# Side-chain swaps in a minibinder against quinol monooxygenase YgiN

Target, YgiN from Cytophagia (possibly a single domain of it): MLIRIVRMTFQKEKVEDFLAIFSESKDKIRNFQGCLHLELLRDAEQPHVFMTYSHWDSEQSLEKYRQSALFQTTWAATKLLFADKPLAFSSYSFVKV

Starting minibinder, 93 residues: MNLWKFFKLLLKIRRGEKNIDYAEFADFVFDEEEDDEVWDLEIYMIKLSDFVKDEEELIKIFNRLAYLLKNDKEGFRREIEKIREFVERKKNA

Structure prediction before any mutation:
Amino acid sequence: MLIRIVRMTFQKEKVEDFLAIFSESKDKIRNFQGCLHLELLRDAEQPHVFMTYSHWDSEQSLEKYRQSALFQTTWAATKLLFADKPLAFSSYSFVKV
Amino acid sequence: MNLWKFFKLLLKIRRGEKNIDYAEFADFVFDEEEDDEVWDLEIYMIKLSDFVKDEEELIKIFNRLAYLLKNDKEGFRREIEKIREFVERKKNA
């Protein structure tokens, strides 16, 4: 199971625009083949900072999503709302208690 | 890297165009792991677009940044810092 984290910093006045984009796309992303979990996190101190936290059954499934029209359309619109460059990375669950 | 497609998309959004085919911009917009300098250019052009209303001025700034990024990275960094200071002053005014 691959875990994908994307941390995004939005211009404060554009947070509602981002939330609208996410609201429209979230179910489509969650139902994309190979997606096992999708969650939007808000930073505990910075209300204009968010993270998507997602689980994928494989790297190939994540890459198919990243190449899809769904991702490309959503990312293009979201990118124009940023206040800073995003941080994105993938991990595997190594130890779970 | 096709910064021209980024800038074309930015202008379309700024103009309020509603029928944008984001697939046309796919080979540029979808690289979330771009170099830091490319991110800086994109982020500050996005921020400038809120404060610089003359489209011709935005085009000149973009062309200068794109030239500096390719030919003079120290000049690029200095120009980005000047733009950052301008944007910060405008947000605080």

The site centres on the target's stretch from Phe71 to Pro86, a helix and the loop after it. The binder's first helix touches target Leu80, and a long binder loop lies along the target helix and reaches target Arg4 and Arg66. The binder's second helix covers target Lys79, Leu80 and Phe82 to Pro86, and extends to target Lys14.

All structures and binding outcomes here come from computational prediction, and none has been measured. Every swap is in the binder.

## 1. Glu32Tyr and Lys47Leu

Together, Glu32Tyr and Lys47Leu are predicted to be advantageous, and this variant replaces the start as the running best. In the binder loop, Glu32 forms salt bridges with target Arg4 and Arg66 and touches Trp75, whereas tyrosine rests against target Val6, Phe71, Trp75 and Ala88. In the second helix, position 47 gives up a hydrogen bond to the backbone of target Ala83 and meets target Gln11 instead. Covering nonpolar surface with a ring may outweigh the lost salt bridges, but neither swap is tested alone.

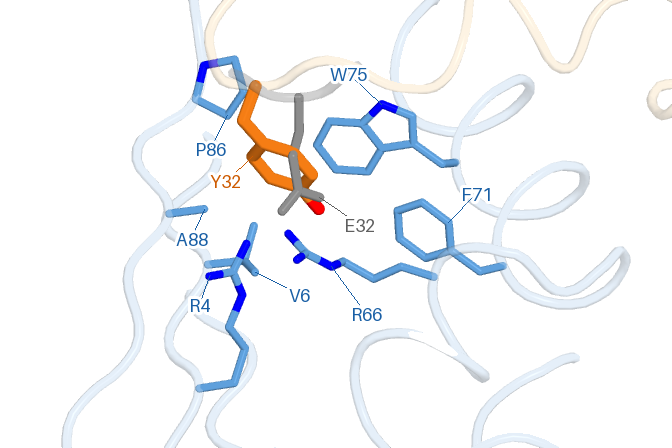
Glu32Tyr, with the old side chain gray, the new one orange, and target residues including Arg4, Val6, Arg66 and Trp75 blue. Each close-up shows one of several predicted models, with close polar atoms joined by dashes; only those that persist from model to model count as bonds in the text.

## 2. Lys12Ala

Lys12Ala is predicted to be tolerated, with no gain, so the running best stands. Neither side chain at this first-helix position keeps a lasting contact with the target, which probably explains the indifference.

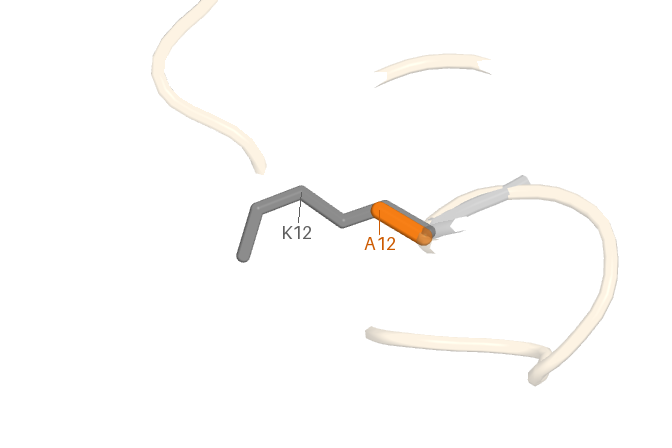
Lys12Ala, with no target residue near enough to draw.

## 3. Ile46Glu

With Ile46Glu, predicted binding is much weaker. Ile46, in the second helix, lies against target Leu80, and the glutamate variant cannot be placed reliably on the target. A likely cause is the cost of pressing a charged group against a nonpolar side chain.

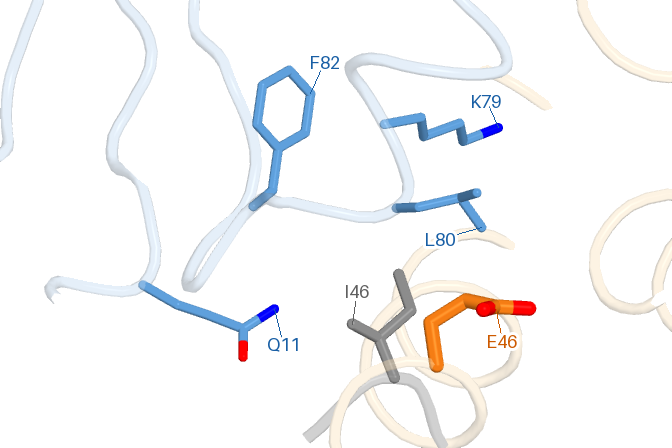
Ile46Glu beside target Gln11, Lys79, Leu80 and Phe82.

## 4. Glu42Gln and Ile43Leu

The second-helix pair Glu42Gln and Ile43Leu is predicted to be damaging. Glutamine still touches target Lys79, but offers a hydrogen bond where glutamate makes a salt bridge. Leucine meets target Ala83 and Asp84, as isoleucine does. The missing charge, the altered branching or both could be responsible.

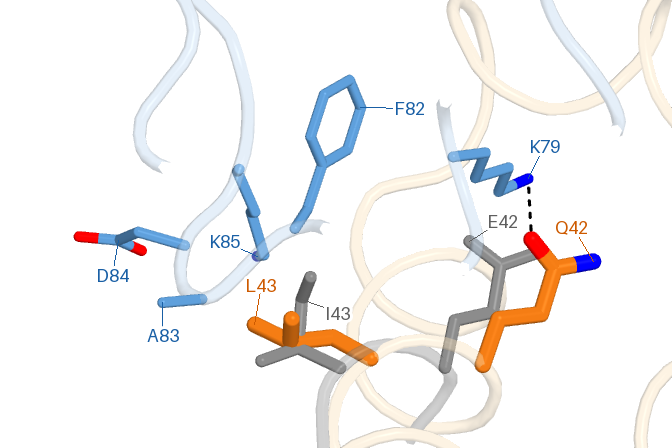
Glu42Gln and Ile43Leu near target Lys79, Ala83 and Asp84.

## 5. Ile46Leu and Leu47Trp

Combining Ile46Leu with Leu47Trp makes predicted binding weaker. Position 46 stays on target Leu80. Tryptophan keeps the contact with target Gln11, and also reaches target Ala83 and hydrogen bonds to its backbone. These contacts do not explain the decline, and they show that touching more of the target need not help.

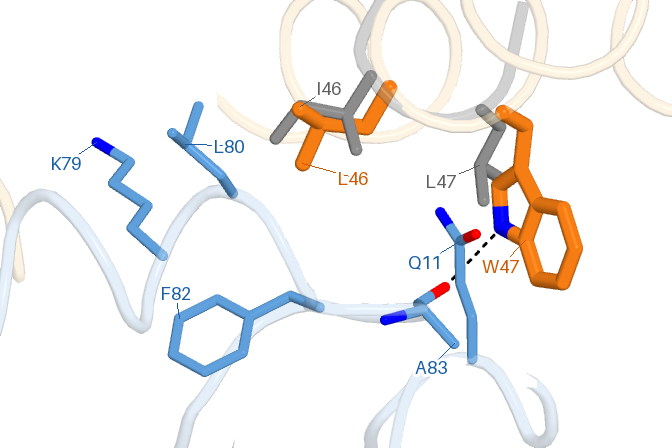
Ile46Leu and Leu47Trp with target Gln11, Leu80 and Ala83.

## 6. Ile43Phe and Asp50Gln

Ile43Phe with Asp50Gln is predicted to be very damaging. Phenylalanine remains on target Ala83 and Asp84. Further along the second helix, glutamine removes a like-charge approach to target Glu13, but loses the salt bridge to target Lys14 and only grazes that residue and Gln11. Binder Leu9, Phe28 and Leu47 also lose contacts, suggesting that the bulkier ring, the missing salt bridge or both disturb the wider fit.

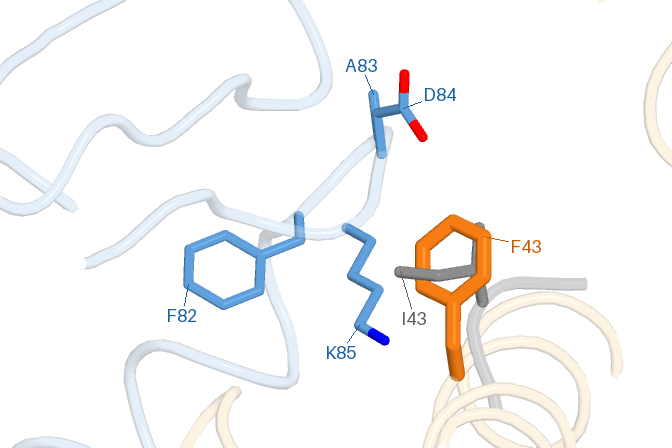
Ile43Phe against target Phe82, Ala83, Asp84 and Lys85.

## 7. Val29Pro

After Val29Pro, predicted binding is far weaker. Valine in the binder loop nestles against target Gln72, Trp75 and Ala76, while the proline variant has no dependable bound arrangement. Proline restricts the backbone and lacks an amide hydrogen, so it may keep the loop from following the target helix.

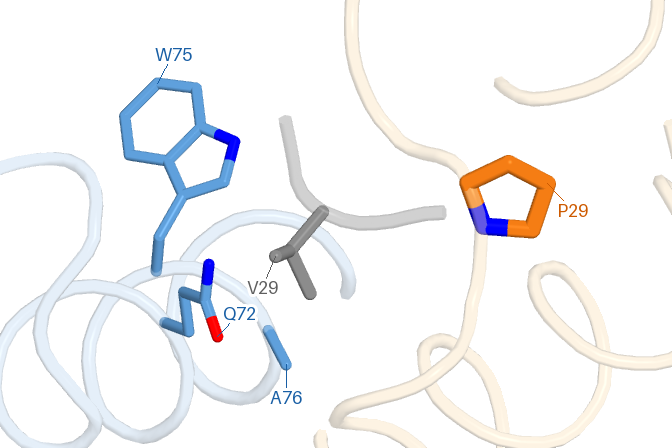
Val29Pro, overlaid on the earlier design's pose, near target Gln72, Trp75 and Ala76.

## 8. Phe30Leu

Phe30Leu is predicted to be severely damaging. In the running best, this loop phenylalanine lies against target Arg66 and Gln67; with leucine, the binder's placement becomes uncertain. A flat ring can cover long polar side chains, and the smaller leucine may be unable to do so despite also being hydrophobic.

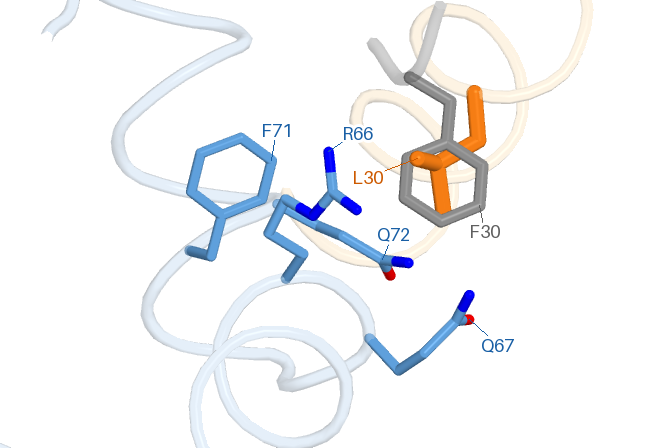
Phe30Leu, superimposed on the earlier design's pose, with target Arg66, Gln67, Phe71 and Gln72.

## 9. Ile43Met

The single swap Ile43Met leaves predicted binding much weaker. Both side chains touch target Ala83 and Asp84, so the contacts offer no explanation. Compact, beta-branched isoleucine may fit this target loop better than flexible methionine. A need for that shape would also agree with the leucine and phenylalanine variants, although each carries a second swap.

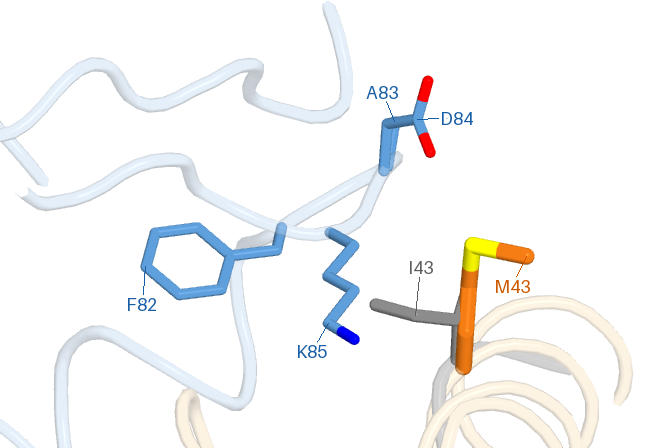
Ile43Met next to target Phe82, Ala83, Asp84 and Lys85.

## 10. Leu47Ala and Asp50Ile

Leu47Ala plus Asp50Ile is predicted to be highly damaging. In the running best, Leu47 touches target Gln11 and Asp50 pairs with target Lys14. The variant yields no trustworthy complex. Shortening one side chain and removing the other's charge plausibly loosens this end of the second helix, though the two effects cannot be separated.

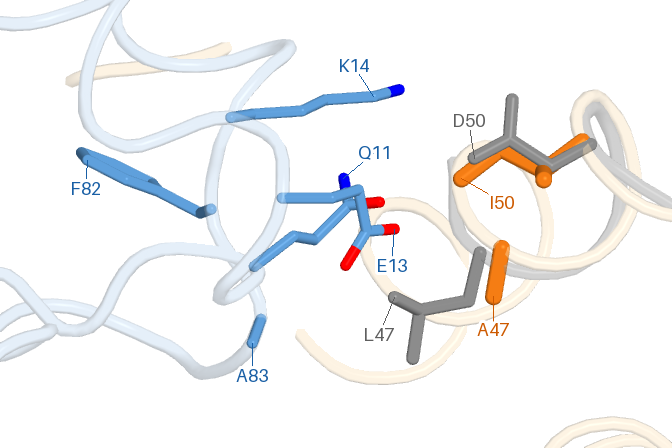
Leu47Ala and Asp50Ile, laid over the earlier design's pose, near target Gln11, Glu13 and Lys14.

## 11. Phe28Val and Trp39Gln

With Phe28Val and Trp39Gln, predicted binding is weaker. Loop residue Phe28 touches target Ala76 and Lys79, while valine only brushes the lysine. In the second helix, Trp39 spans target Lys79, Phe82, Lys85 and Pro86, of which glutamine keeps just Lys85. New contacts, from binder Asp31 to target Arg66 and binder Ile43 to target Phe82, apparently do not make up for the lost aromatic surface.

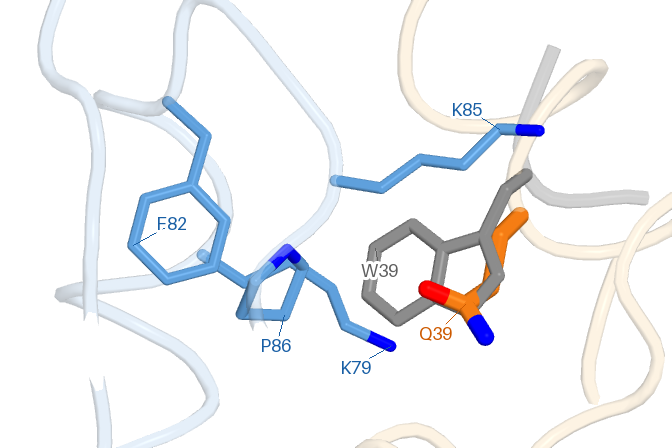
Trp39Gln among target Lys79, Phe82, Lys85 and Pro86.

## 12. Phe28Trp

Phe28Trp leaves predicted binding about the same and is not carried forward. Tryptophan gives up target Ala76 and Lys79 without finding a stable partner. Meanwhile, binder Asp31 gains a salt bridge to target Arg66, and binder Tyr32 reaches target Arg4 and Pro86. Either these gains compensate, or the contacts of position 28 matter little.

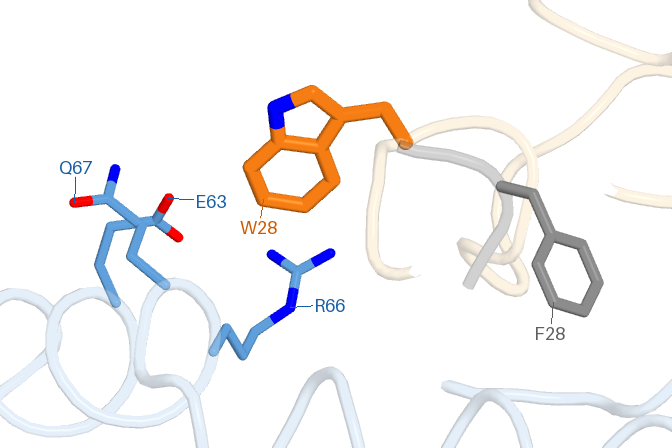
Phe28Trp, with the old binder overlaid on the new pose, near target Glu63, Arg66 and Gln67.

## 13. Phe28Arg and Ile43Met

Pairing Phe28Arg with Ile43Met is predicted to be very damaging. Arginine trades target Ala76 and Lys79 for a hydrogen bond to target Gln67. Methionine keeps target Ala83 but leaves target Asp84, which binder Trp39 now touches. Ile43Met alone causes a large predicted loss, so this variant says little about arginine.

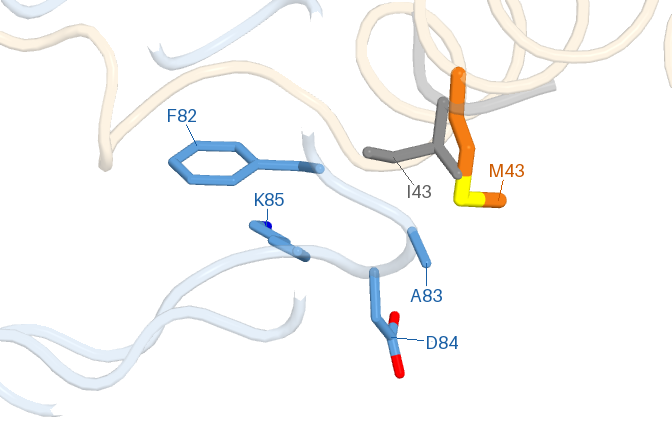
Ile43Met alongside target Phe82, Ala83, Asp84 and Lys85.

## 14. Tyr32Met and Trp39Asp

Tyr32Met and Trp39Asp together make predicted binding far weaker. Methionine leaves the tyrosine's nonpolar patch and merely skims target Gln72. Aspartate replaces the broad tryptophan contact with a salt bridge to target Lys79 and a hydrogen-bonded contact with target Trp75. The binder shifts, and its Leu9, Tyr22 and Glu34 each lose an interaction. The new polar links seem a poor substitute for the two rings.

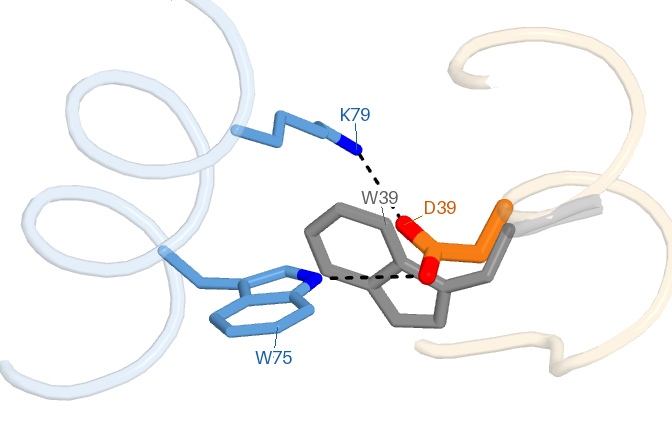
Trp39Asp, with the old binder superimposed on the new pose, beside target Trp75 and Lys79.

## 15. Leu10Val and Glu42Lys

The variant carrying Leu10Val and Glu42Lys is predicted to be severely damaging to binding, and its position on the target is unresolved. Leu10, in the first helix, has only marginal contact with target Leu80, whereas Glu42 forms a salt bridge with target Lys79. Repulsion between the two lysines is the likelier cause, but a contribution from Leu10Val cannot be excluded.

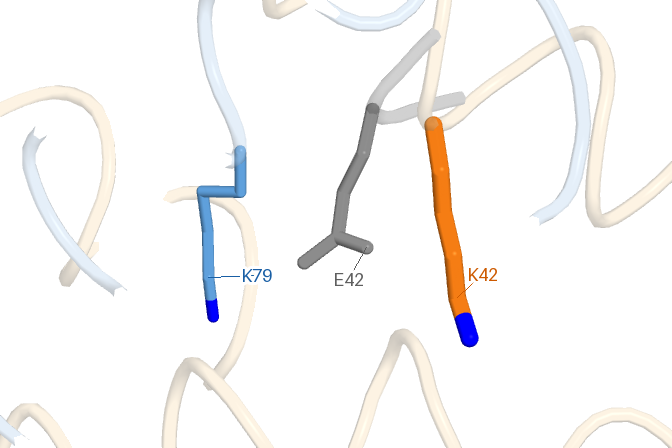
Glu42Lys beside target Lys79.

## 16. Val29Ile and Glu42Thr

For Val29Ile with Glu42Thr, predicted binding is much weaker. Isoleucine retains target Gln72, Trp75 and Ala76, and adds a backbone hydrogen bond to that tryptophan. Threonine no longer holds target Lys79, and binder Glu34 loses its salt bridge to the same lysine. The lost charge pairing is a plausible cause, since every variant that replaces Glu42 fares worse, although none changes it alone.

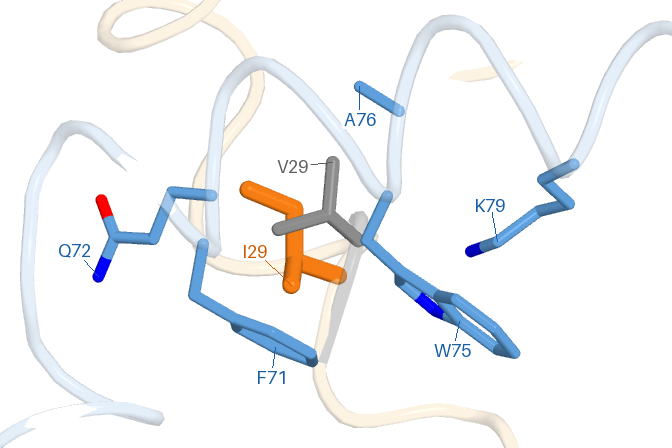
Val29Ile against target Gln72, Trp75 and Ala76.

## 17. Ile13Lys

With Ile13Lys, predicted binding is stronger, and this variant becomes the running best. Both side chains reach target Leu80 from the first helix, so the contacts leave the gain unexplained. Lysine may suit an interface edge, where its hydrocarbon stem can touch leucine while its charged tip stays in water.

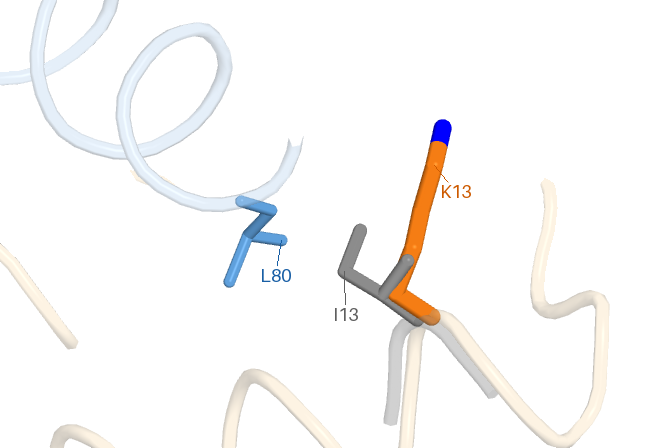
Ile13Lys next to target Leu80.

## The overall best design

Variant 17 is the overall best. It carries Ile13Lys, Glu32Tyr and Lys47Leu, its modelled interface is confident, and its predicted binding is much stronger than that of the start.

Final sequence: MNLWKFFKLLLKKRRGEKNIDYAEFADFVFDYEEDDEVWDLEIYMILLSDFVKDEEELIKIFNRLAYLLKNDKEGFRREIEKIREFVERKKNA

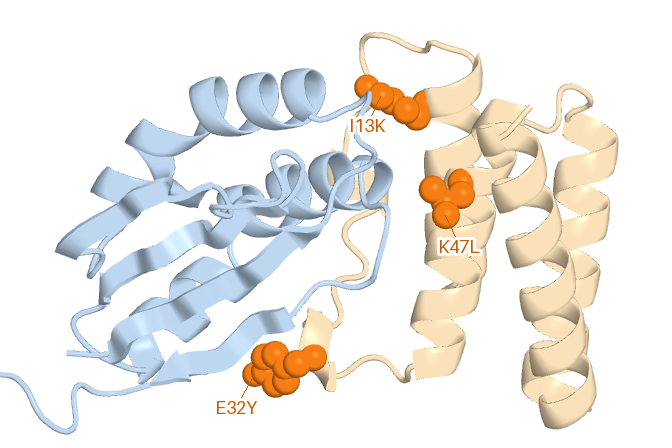
The final complex, with the target pale blue, the binder pale orange and side chains that differ from the start as orange spheres.

## What this target wants from a binder

The predictions favor a second helix that combines shaped hydrophobic side chains with acidic ones. Binder Trp39 spreads over target Lys79, Phe82, Lys85 and Pro86, binder Ile43 fits against target Ala83 and Asp84, and binder Ile46 and Leu47 meet target Leu80 and Gln11, respectively. Acids face the target's lysines: binder Glu42 and nearby Glu34 pair with target Lys79, binder Asp36 with target Lys85, and binder Asp50 with target Lys14.

In the binder loop, they favor valine at 29 and aromatic rings at 30 and 32, though the partners vary between models. In the final complex, Phe30 lies on target Glu63 and Arg66, while Tyr32 hydrogen bonds to target Arg66 and touches target Ala88. Elsewhere in the binder, lysine is preferred to isoleucine at 13, position 12 accepts alanine, and position 28 accepts tryptophan.

Single swaps argue against proline at 29, leucine at 30, methionine at 43 and glutamate at 46. Paired swaps suggest, less directly, avoiding smaller polar residues at 39 and any loss of negative charge at 42 or 50.